Designing a minibinder for the Gag protein of Phytophthora palmivora

Target sequence: MDRGEFPHLTDSQFVSVRKMVGIFGGDALRSLAAATPAEQVERIEAFGTYERGLIAHVQGLQTPWLR

Starting binder sequence: SKTRLEQFIDKLDENESKYTPEIREKAERAKALLRKFAETGDPQDMFEAVSAMSELGIDMEKSGLLPLFYEIARLFLQAIRDIIAKPLFGIPPQ

A model of the two together, with the target as the first chain:
């Protein structure tokens, strides 16, 4: 995955893309790369909503997959 | 060929002989809430399913079933990942 594929994202947003690709694999990368910049941001924000909820609620579950 | 949701359900079901009535009730609730989240994709349904798993884990730990709970929790989180993939990327659940 190349940082230059997402030139309009902030560095923080690109960190989220790396997490999404690590969790969901190359299909996530292909889907995000095909999306408009606005759609990319929307999907990154949606992922953040799920991720924050999991972190807040899973203290007892030991969740190494949440990067 | 089984989805991770189906694997989660089967793992809970195949261990029913080990459950107290309290654990059985909480296991049924966890299954129902995860199925609902799988249908809706709604973050609120995810939060409820995760909360149900936390409560199940407390009771399973008290009953000496913590290793089993960790196996079940891993399948649960893999199912969550698969369910989320569709609204995020159009990827079908596994």
């Amino acid at each position: 995955m190349d940082r230059g594929e997402f030139p309009h994202l902030t560095d923080s947003q690109f960190v989220s893309v790396r997490k999404m690709v690590g969790i969901f694999g190359g299909d996530a990368l292909r889907s995000l790369a095909a999306a408009t910049p606005a759609e990319q941001v929307e999907r990154i924000e949606a992922f953040g909503t799920y991720e924050r909820g999991l972190i807040a609620h899973v203290q007892g579950l030991q969740t190494p997959w949440l990067r | 060929s089984k989805t991770r949701l189906e694997q989660f359900i089967d793992k809970l079901d195949e261990n029913e002989s080990k459950y107290t009535p309290e654990i059985r009730e909480k296991a049924e609730r966890a299954k129902a809430l995860l199925r609902k989240f799988a249908e809706t994709g709604d973050p609120q349904d995810m939060f409820e399913a995760v909360s149900a798993m936390s409560e199940l884990g407390i009771d399973m730990e008290k009953s000496g079933l913590l290793p089993l709970f960790y196996e079940i929790a891993r399948l649960f989180l893999q199912a969550i990942r698969d369910i989320i993939a569709k609204p995020l990327f159009g990827i079908p659940p596994q």

All structures and binding effects described here are computed predictions, not measurements.

Trial 1. Problem: What does F47->D do in the binder's third helix? Solution: It is predicted to strengthen binding. F47 rests against target G53 and H57, whereas D47 hydrogen-bonds to H57, suggesting that this histidine suits a polar partner. The pose also shifts: binder V50, M53 and A73 reach target W65, while M53 leaves target L61. The edit enters the baseline, the best design so far.

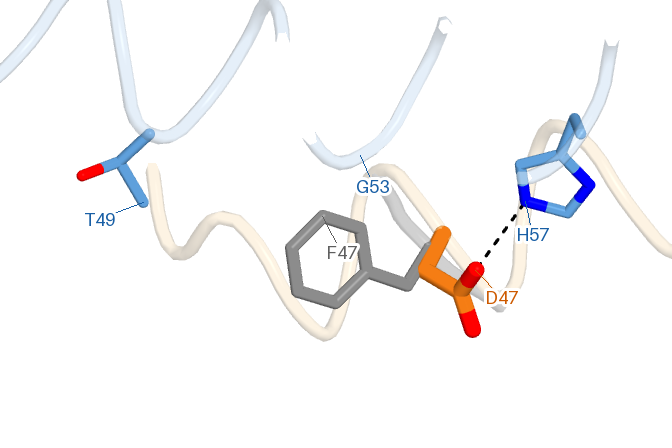
F47->D is shown near target T49, G53 and H57, with the old side chain gray, the new one orange and target residues blue. In every panel, a dashed line is a polar contact in that particular model; the description keeps to bonds found in a majority of the models.

Trial 2. Problem: How does the binder fare with S54->D + F89->L, in helices 3 and 4? Solution: Predicted affinity falls sharply, and the binder's placement becomes uncertain. In the baseline, S54 hydrogen-bonds to target W65, and F89 lies against target M20, F24, A28 and S31. A smaller leucine may underfill that largely nonpolar patch, though the new charge at binder position 54 could also be responsible. The baseline stays.

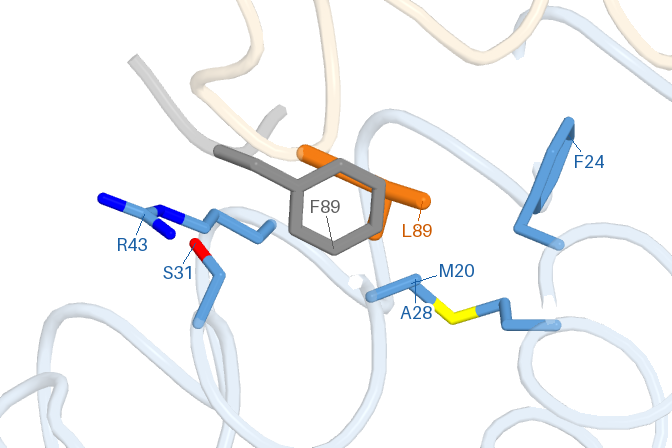
F89->L is shown with target M20, F24, A28, S31 and R43.

Trial 3. Problem: What follows from Y70->L + L88->F, both in helix 4? Solution: The pair is predicted to weaken binding greatly and yields no reliable arrangement of the complex. Baseline Y70 touches target W65, while L88 nestles against target F24, A46 and F47 and makes a backbone hydrogen bond to target R43. Either losing one ring or accommodating the other could be costly. Neither edit is kept.

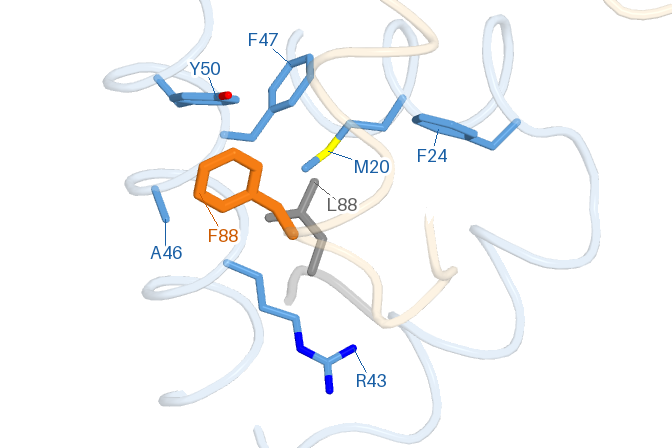
L88->F appears beside target M20, F24, R43, A46, F47 and Y50.

Trial 4. Problem: What is the effect of V50->L + E61->Y in helix 3? Solution: Predicted affinity rises substantially. V50 touches target H57 and W65; the longer L50 covers target L54 and H57. E61 has no lasting partner, but Y61 lays its ring against target P64 and W65.

As the pose shifts, binder I58 meets target R67 and binder L66 meets target P64 and W65. Binder M53 and F69 leave W65, and D47 loses its backbone hydrogen bond to target H57. Better burial of nonpolar surface plausibly explains the gain, though neither edit can be credited alone. Both join the baseline.

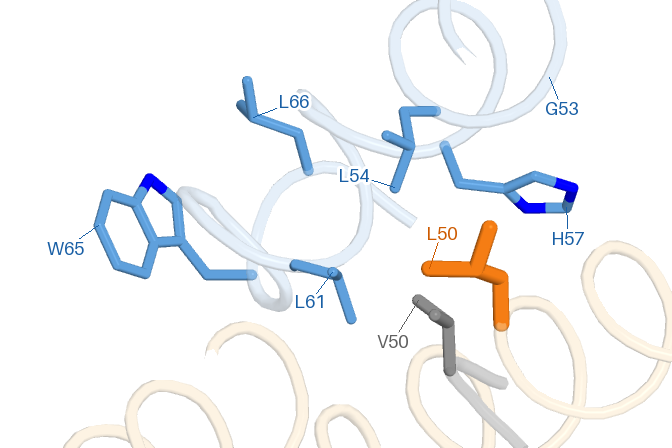
V50->L is drawn among target G53, L54, H57, L61, W65 and L66.

Trial 5. Problem: What happens with G41->Y + L88->K, in the loop before helix 3 and in helix 4? Solution: A large drop in affinity is predicted, with no dependable binding position. G41 normally hydrogen-bonds through its backbone to target Y50, and L88 sits among target F24, A46, F47 and Y50. Tyrosine may strain a turn suited to glycine, while lysine would bring charge into nonpolar surroundings. The pair is discarded.

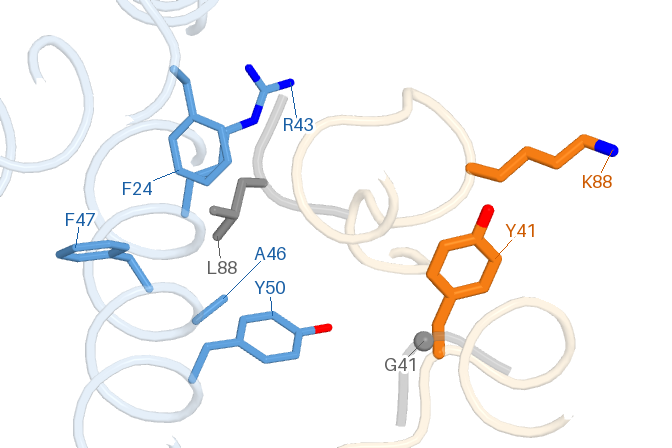
L88->K + G41->Y is laid onto the earlier design's pose, with target F24, R43, A46, F47 and Y50.

Trial 6. Problem: How does S54->R + Y70->Q, in helices 3 and 4, compare with the baseline? Solution: Predicted affinity is essentially unchanged. S54 touches target G60 and makes a backbone hydrogen bond to target R67; R54 instead lies along target H57, G60 and L61. Y70 contacts target Q62 and hydrogen-bonds to its backbone, whereas Q70 only grazes target W65. Binder F69 and I80 gain contacts as I58 loses one, so the changes may cancel. The baseline stands.

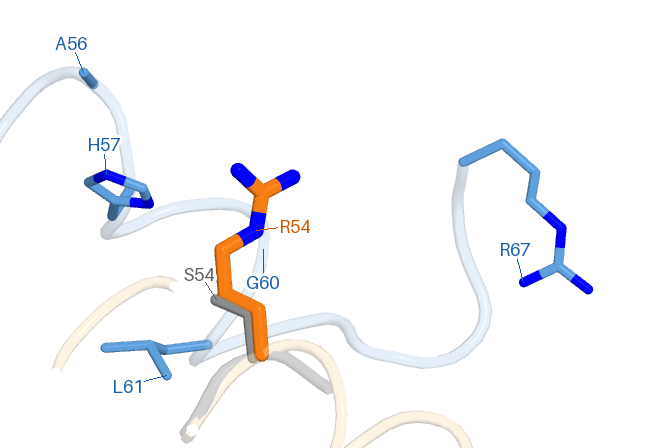
S54->R is shown beside target A56, H57, G60, L61 and R67.

Trial 7. Problem: What comes of S51->F + G90->A, in helix 3 and the C-terminal loop? Solution: Binding is predicted to weaken severely, and the complex cannot be modelled with confidence. Baseline S51 only brushes target H57, and G90 has no consistent partner, so lost contacts explain little. The ring might crowd the interface, or alanine might restrict the turn after binder F89. Both edits are dropped.

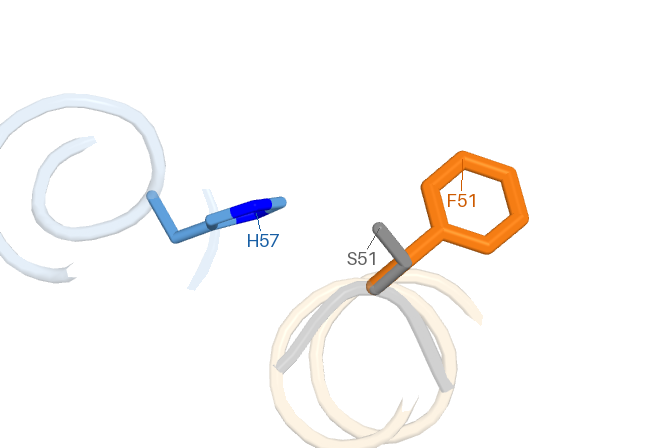
S51->F is laid onto the earlier design's pose near target H57.

Trial 8. Problem: What does L50->Y do in helix 3? Solution: Predicted affinity falls steeply. Leucine touches target L54 and H57; tyrosine keeps H57 but trades L54 for target L61. Binder F69 and F76 gain contacts, but binder Y61 loses target P64 and binder L88 loses target Y50. The larger ring seems to disturb the fit well beyond its own site. Leucine stays.

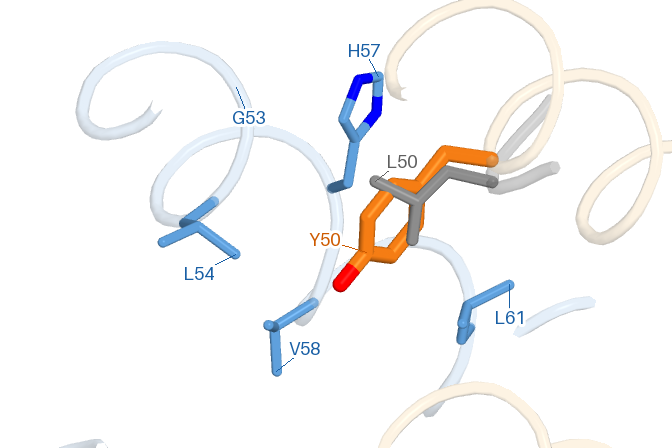
L50->Y is drawn with target G53, L54, H57, V58 and L61.

Trial 9. Problem: How does the design respond to M46->L + R81->Q, in helices 3 and 4? Solution: The edits are predicted to weaken binding markedly, leaving the docking in doubt. M46 normally spans target Y50, G53 and L54, and R81 leans on target I23 and F24. Both are long, flexible side chains, and their shorter replacements may lack the reach, though the pairing hides which matters more. Neither is adopted.

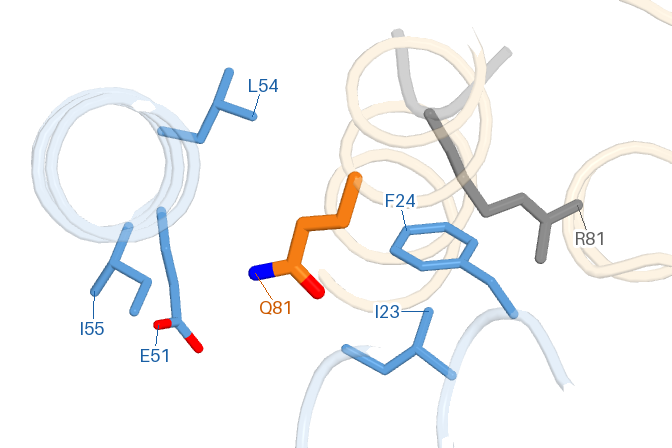
R81->Q appears with target I23, F24, E51, L54 and I55.

Trial 10. Problem: What results from L77->R + A85->G in helix 4? Solution: Predicted affinity plunges, and no trustworthy pose emerges. In the baseline, L77 meets target L61 and A85 meets target F24. Arginine would put charge against a leucine, while glycine removes a methyl group and tends to loosen helices. Either could do the damage, and the baseline remains.

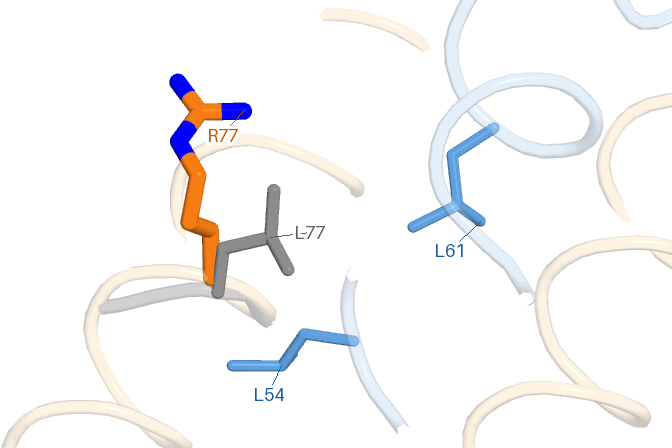
L77->R is laid onto the earlier design's pose beside target L54 and L61.

Trial 11. Problem: What is the effect of F69->Y in helix 4? Solution: No appreciable change in binding is predicted. Both rings touch target L61, and tyrosine adds a hydrogen bond to its backbone and a contact with target P64. Binder M53 gains contact with target L61 while binder L77 loses it. The new bond may merely repay the cost of taking the hydroxyl out of water. F69 is retained.

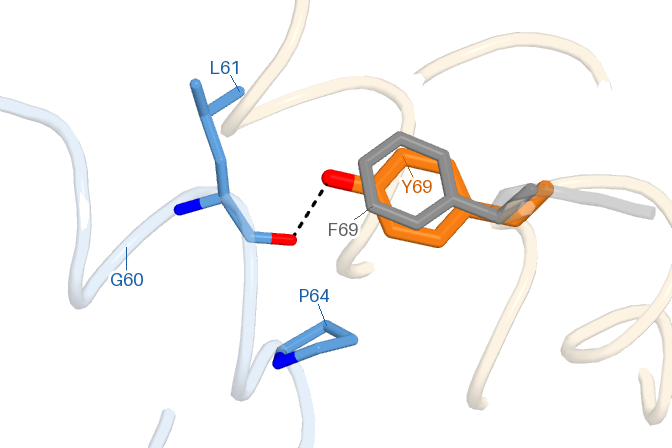
F69->Y is shown with target G60, L61 and P64.

Trial 12. Problem: How does Y61->F in helix 3 fare? Solution: Predicted affinity holds level. Phenylalanine rests against target P64 and W65 just as tyrosine does. This suggests that the ring supplies the useful contact and the hydroxyl is dispensable. The baseline keeps Y61.

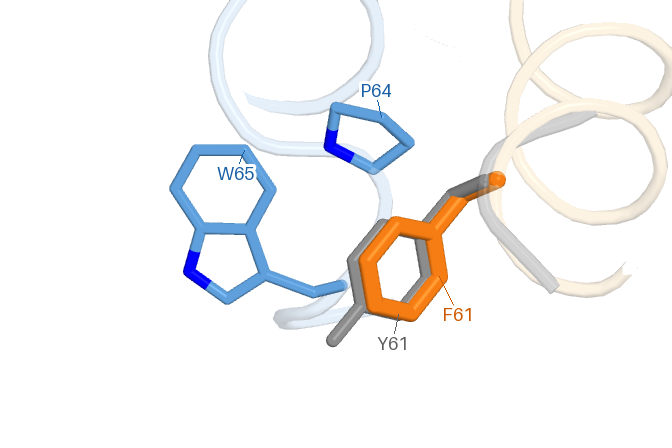
Y61->F is drawn beside target P64 and W65.

Trial 13. Problem: What happens with L50->M + S54->W in helix 3? Solution: This combination is predicted to weaken binding considerably. M50 keeps leucine's contacts with target L54 and H57 and adds target L61. W54 still touches target G60 but lacks serine's backbone hydrogen bond to target R67. Binder D47 also loses its bond to target H57, and binder Y61 leaves target P64. The new side chains may displace these neighbors. Neither edit is carried forward.

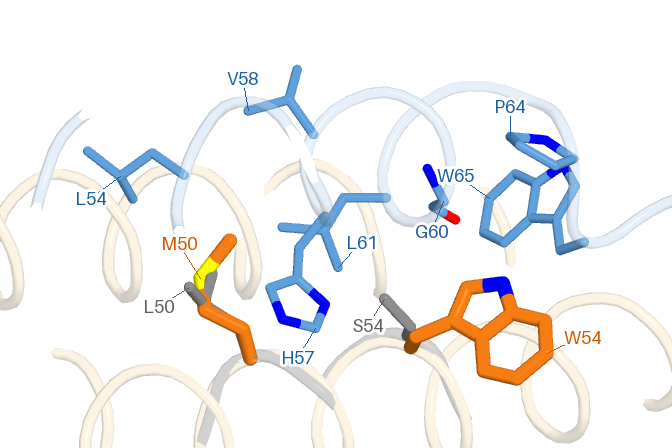
L50->M + S54->W is shown among target L54, H57, V58, G60, L61, P64 and W65.

Trial 14. Problem: What follows from M53->V + I84->V, in helices 3 and 4? Solution: Computed affinity falls a long way, and the binder's position is unresolved. Baseline M53 only skims target L61, while I84 sits against target F24 and Y50. Trimming these side chains may leave gaps, and valine is a poorer helix former than methionine. The two effects cannot be separated, and the baseline stays.

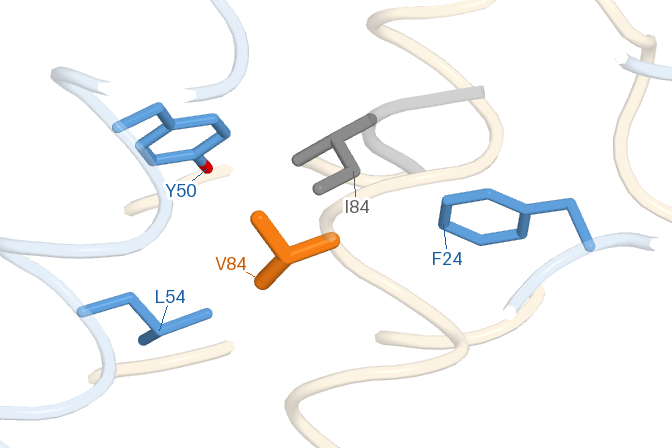
I84->V appears with target F24, Y50 and L54.

Trial 15. Problem: What does D47->T + A85->F do in helices 3 and 4? Solution: Much weaker binding is predicted. T47 gives up aspartate's hydrogen bond to target H57 and finds no regular partner. F85 keeps alanine's contact with target F24 and also reaches target F47 and Y50. Those added contacts may not repay the lost bond, or the ring may itself crowd the site. The pair is set aside.

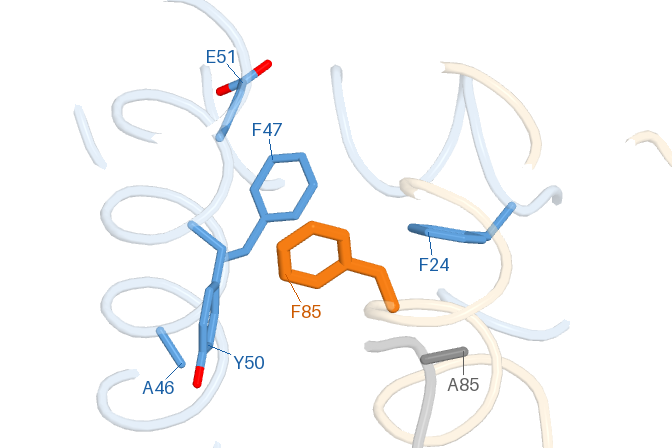
A85->F is drawn among target F24, A46, F47, Y50 and E51.

Trial 16. Problem: What comes of P87->V + P93->F, in helix 4 and the C-terminal loop? Solution: The pair is predicted to strengthen binding. P87 lies against target Y50, which V87 only brushes, and neither residue at binder position 93 holds a contact. Binder L88 even loses target F24 and A46, so contacts do not explain the gain. Replacing a helical proline might relieve backbone strain, but that is conjecture. Both edits enter the baseline.

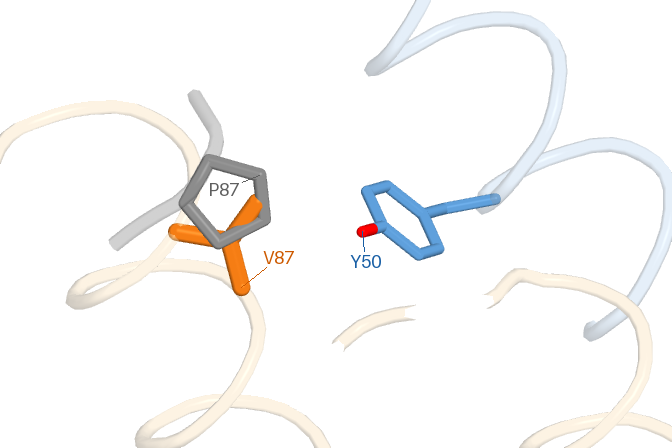
P87->V is shown next to target Y50.

Trial 17. Problem: How does L88->N in helix 4 compare with the baseline? Solution: Predicted affinity falls heavily. Asparagine keeps the backbone hydrogen bond to target R43 and adds a bond to that residue's backbone, but it loses leucine's contacts with target F47 and Y50. Elsewhere, binder F69 gains target P64. Nonpolar contact with the two rings appears to be worth more than the extra bond, and L88 stays.

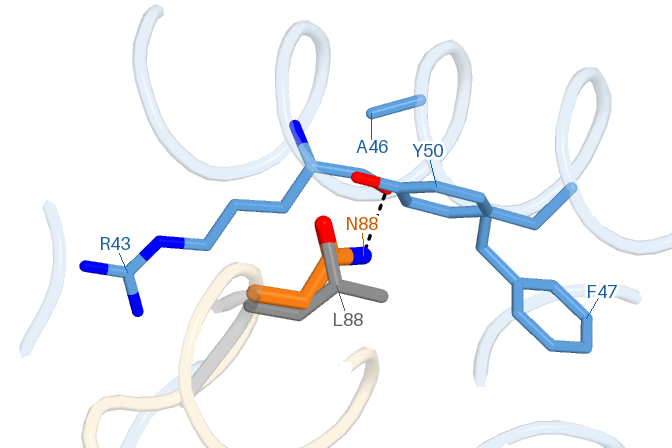
L88->N appears beside target R43, A46, F47 and Y50.

Trial 18. Problem: What is the effect of F37->R + S54->H, in helices 2 and 3? Solution: The edits are predicted to weaken binding greatly. R37 keeps phenylalanine's contact with target Y50 and adds a hydrogen bond to it. S54 lightly touches target H57, G60, L61 and R67, whereas H54 contacts only G60. Binder L77 gains target V58, but binder P43 loses target T49, and binder M46 loses target G53 and L54. Looser packing at the start of helix 3 may explain the decline. The baseline is unchanged.

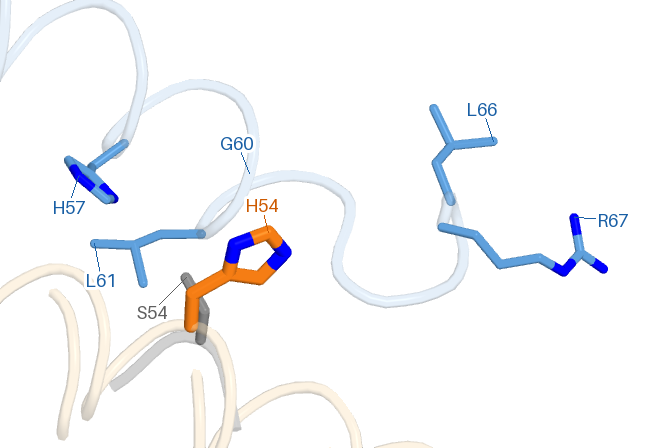
S54->H is drawn with target H57, G60, L61, L66 and R67.

The best design overall is the baseline from trial 16, carrying F47->D + V50->L + E61->Y + P87->V + P93->F. Its interface is modelled with confidence, and its predicted binding is far stronger than that of the starting design.

Final binder sequence: SKTRLEQFIDKLDENESKYTPEIREKAERAKALLRKFAETGDPQDMDEALSAMSELGIDMYKSGLLPLFYEIARLFLQAIRDIIAKVLFGIPFQ

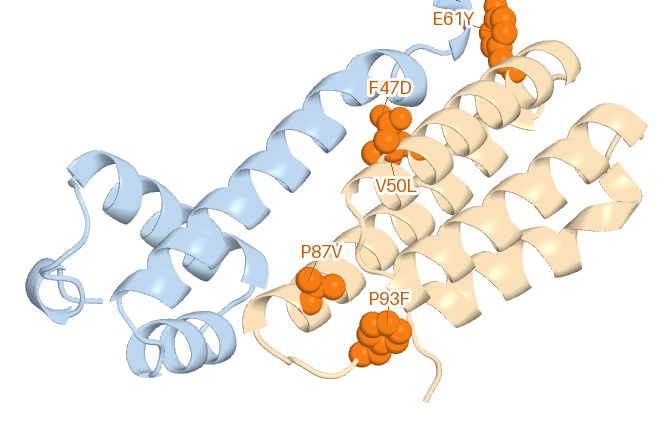
The whole final complex is shown with the target pale blue, the binder pale orange and the side chains that differ from the start as orange spheres.

The predictions favor a binder that covers this target's helices with well-fitted, mostly nonpolar side chains. At one end, binder L88 meets target F47 and Y50, while binder I84, A85 and F89 gather around target F24. Binder F37, P43 and M46 also contact target Y50. Leucine is favored at position 88, where asparagine alone is costly; support for several of its neighbors comes only from paired edits.

In the middle, the predictions favor aspartate at binder position 47 to hydrogen-bond with target H57, and leucine at position 50 against target L54 and H57. Binder F69 and L77 cover target L61, with tyrosine also tolerated at 69. At the far end, tyrosine or phenylalanine at binder position 61 joins binder L66 against target P64 and W65, and binder E55 forms a salt bridge with target R67. V87 and F93 are favored as a pair, for reasons that remain unclear.

The predictions argue against tyrosine at binder position 50 and against trading nonpolar contact for a hydrogen bond at 88. Less directly, they caution against placing charge in nonpolar patches, shortening well-fitted side chains or assuming that more contacts mean a better design.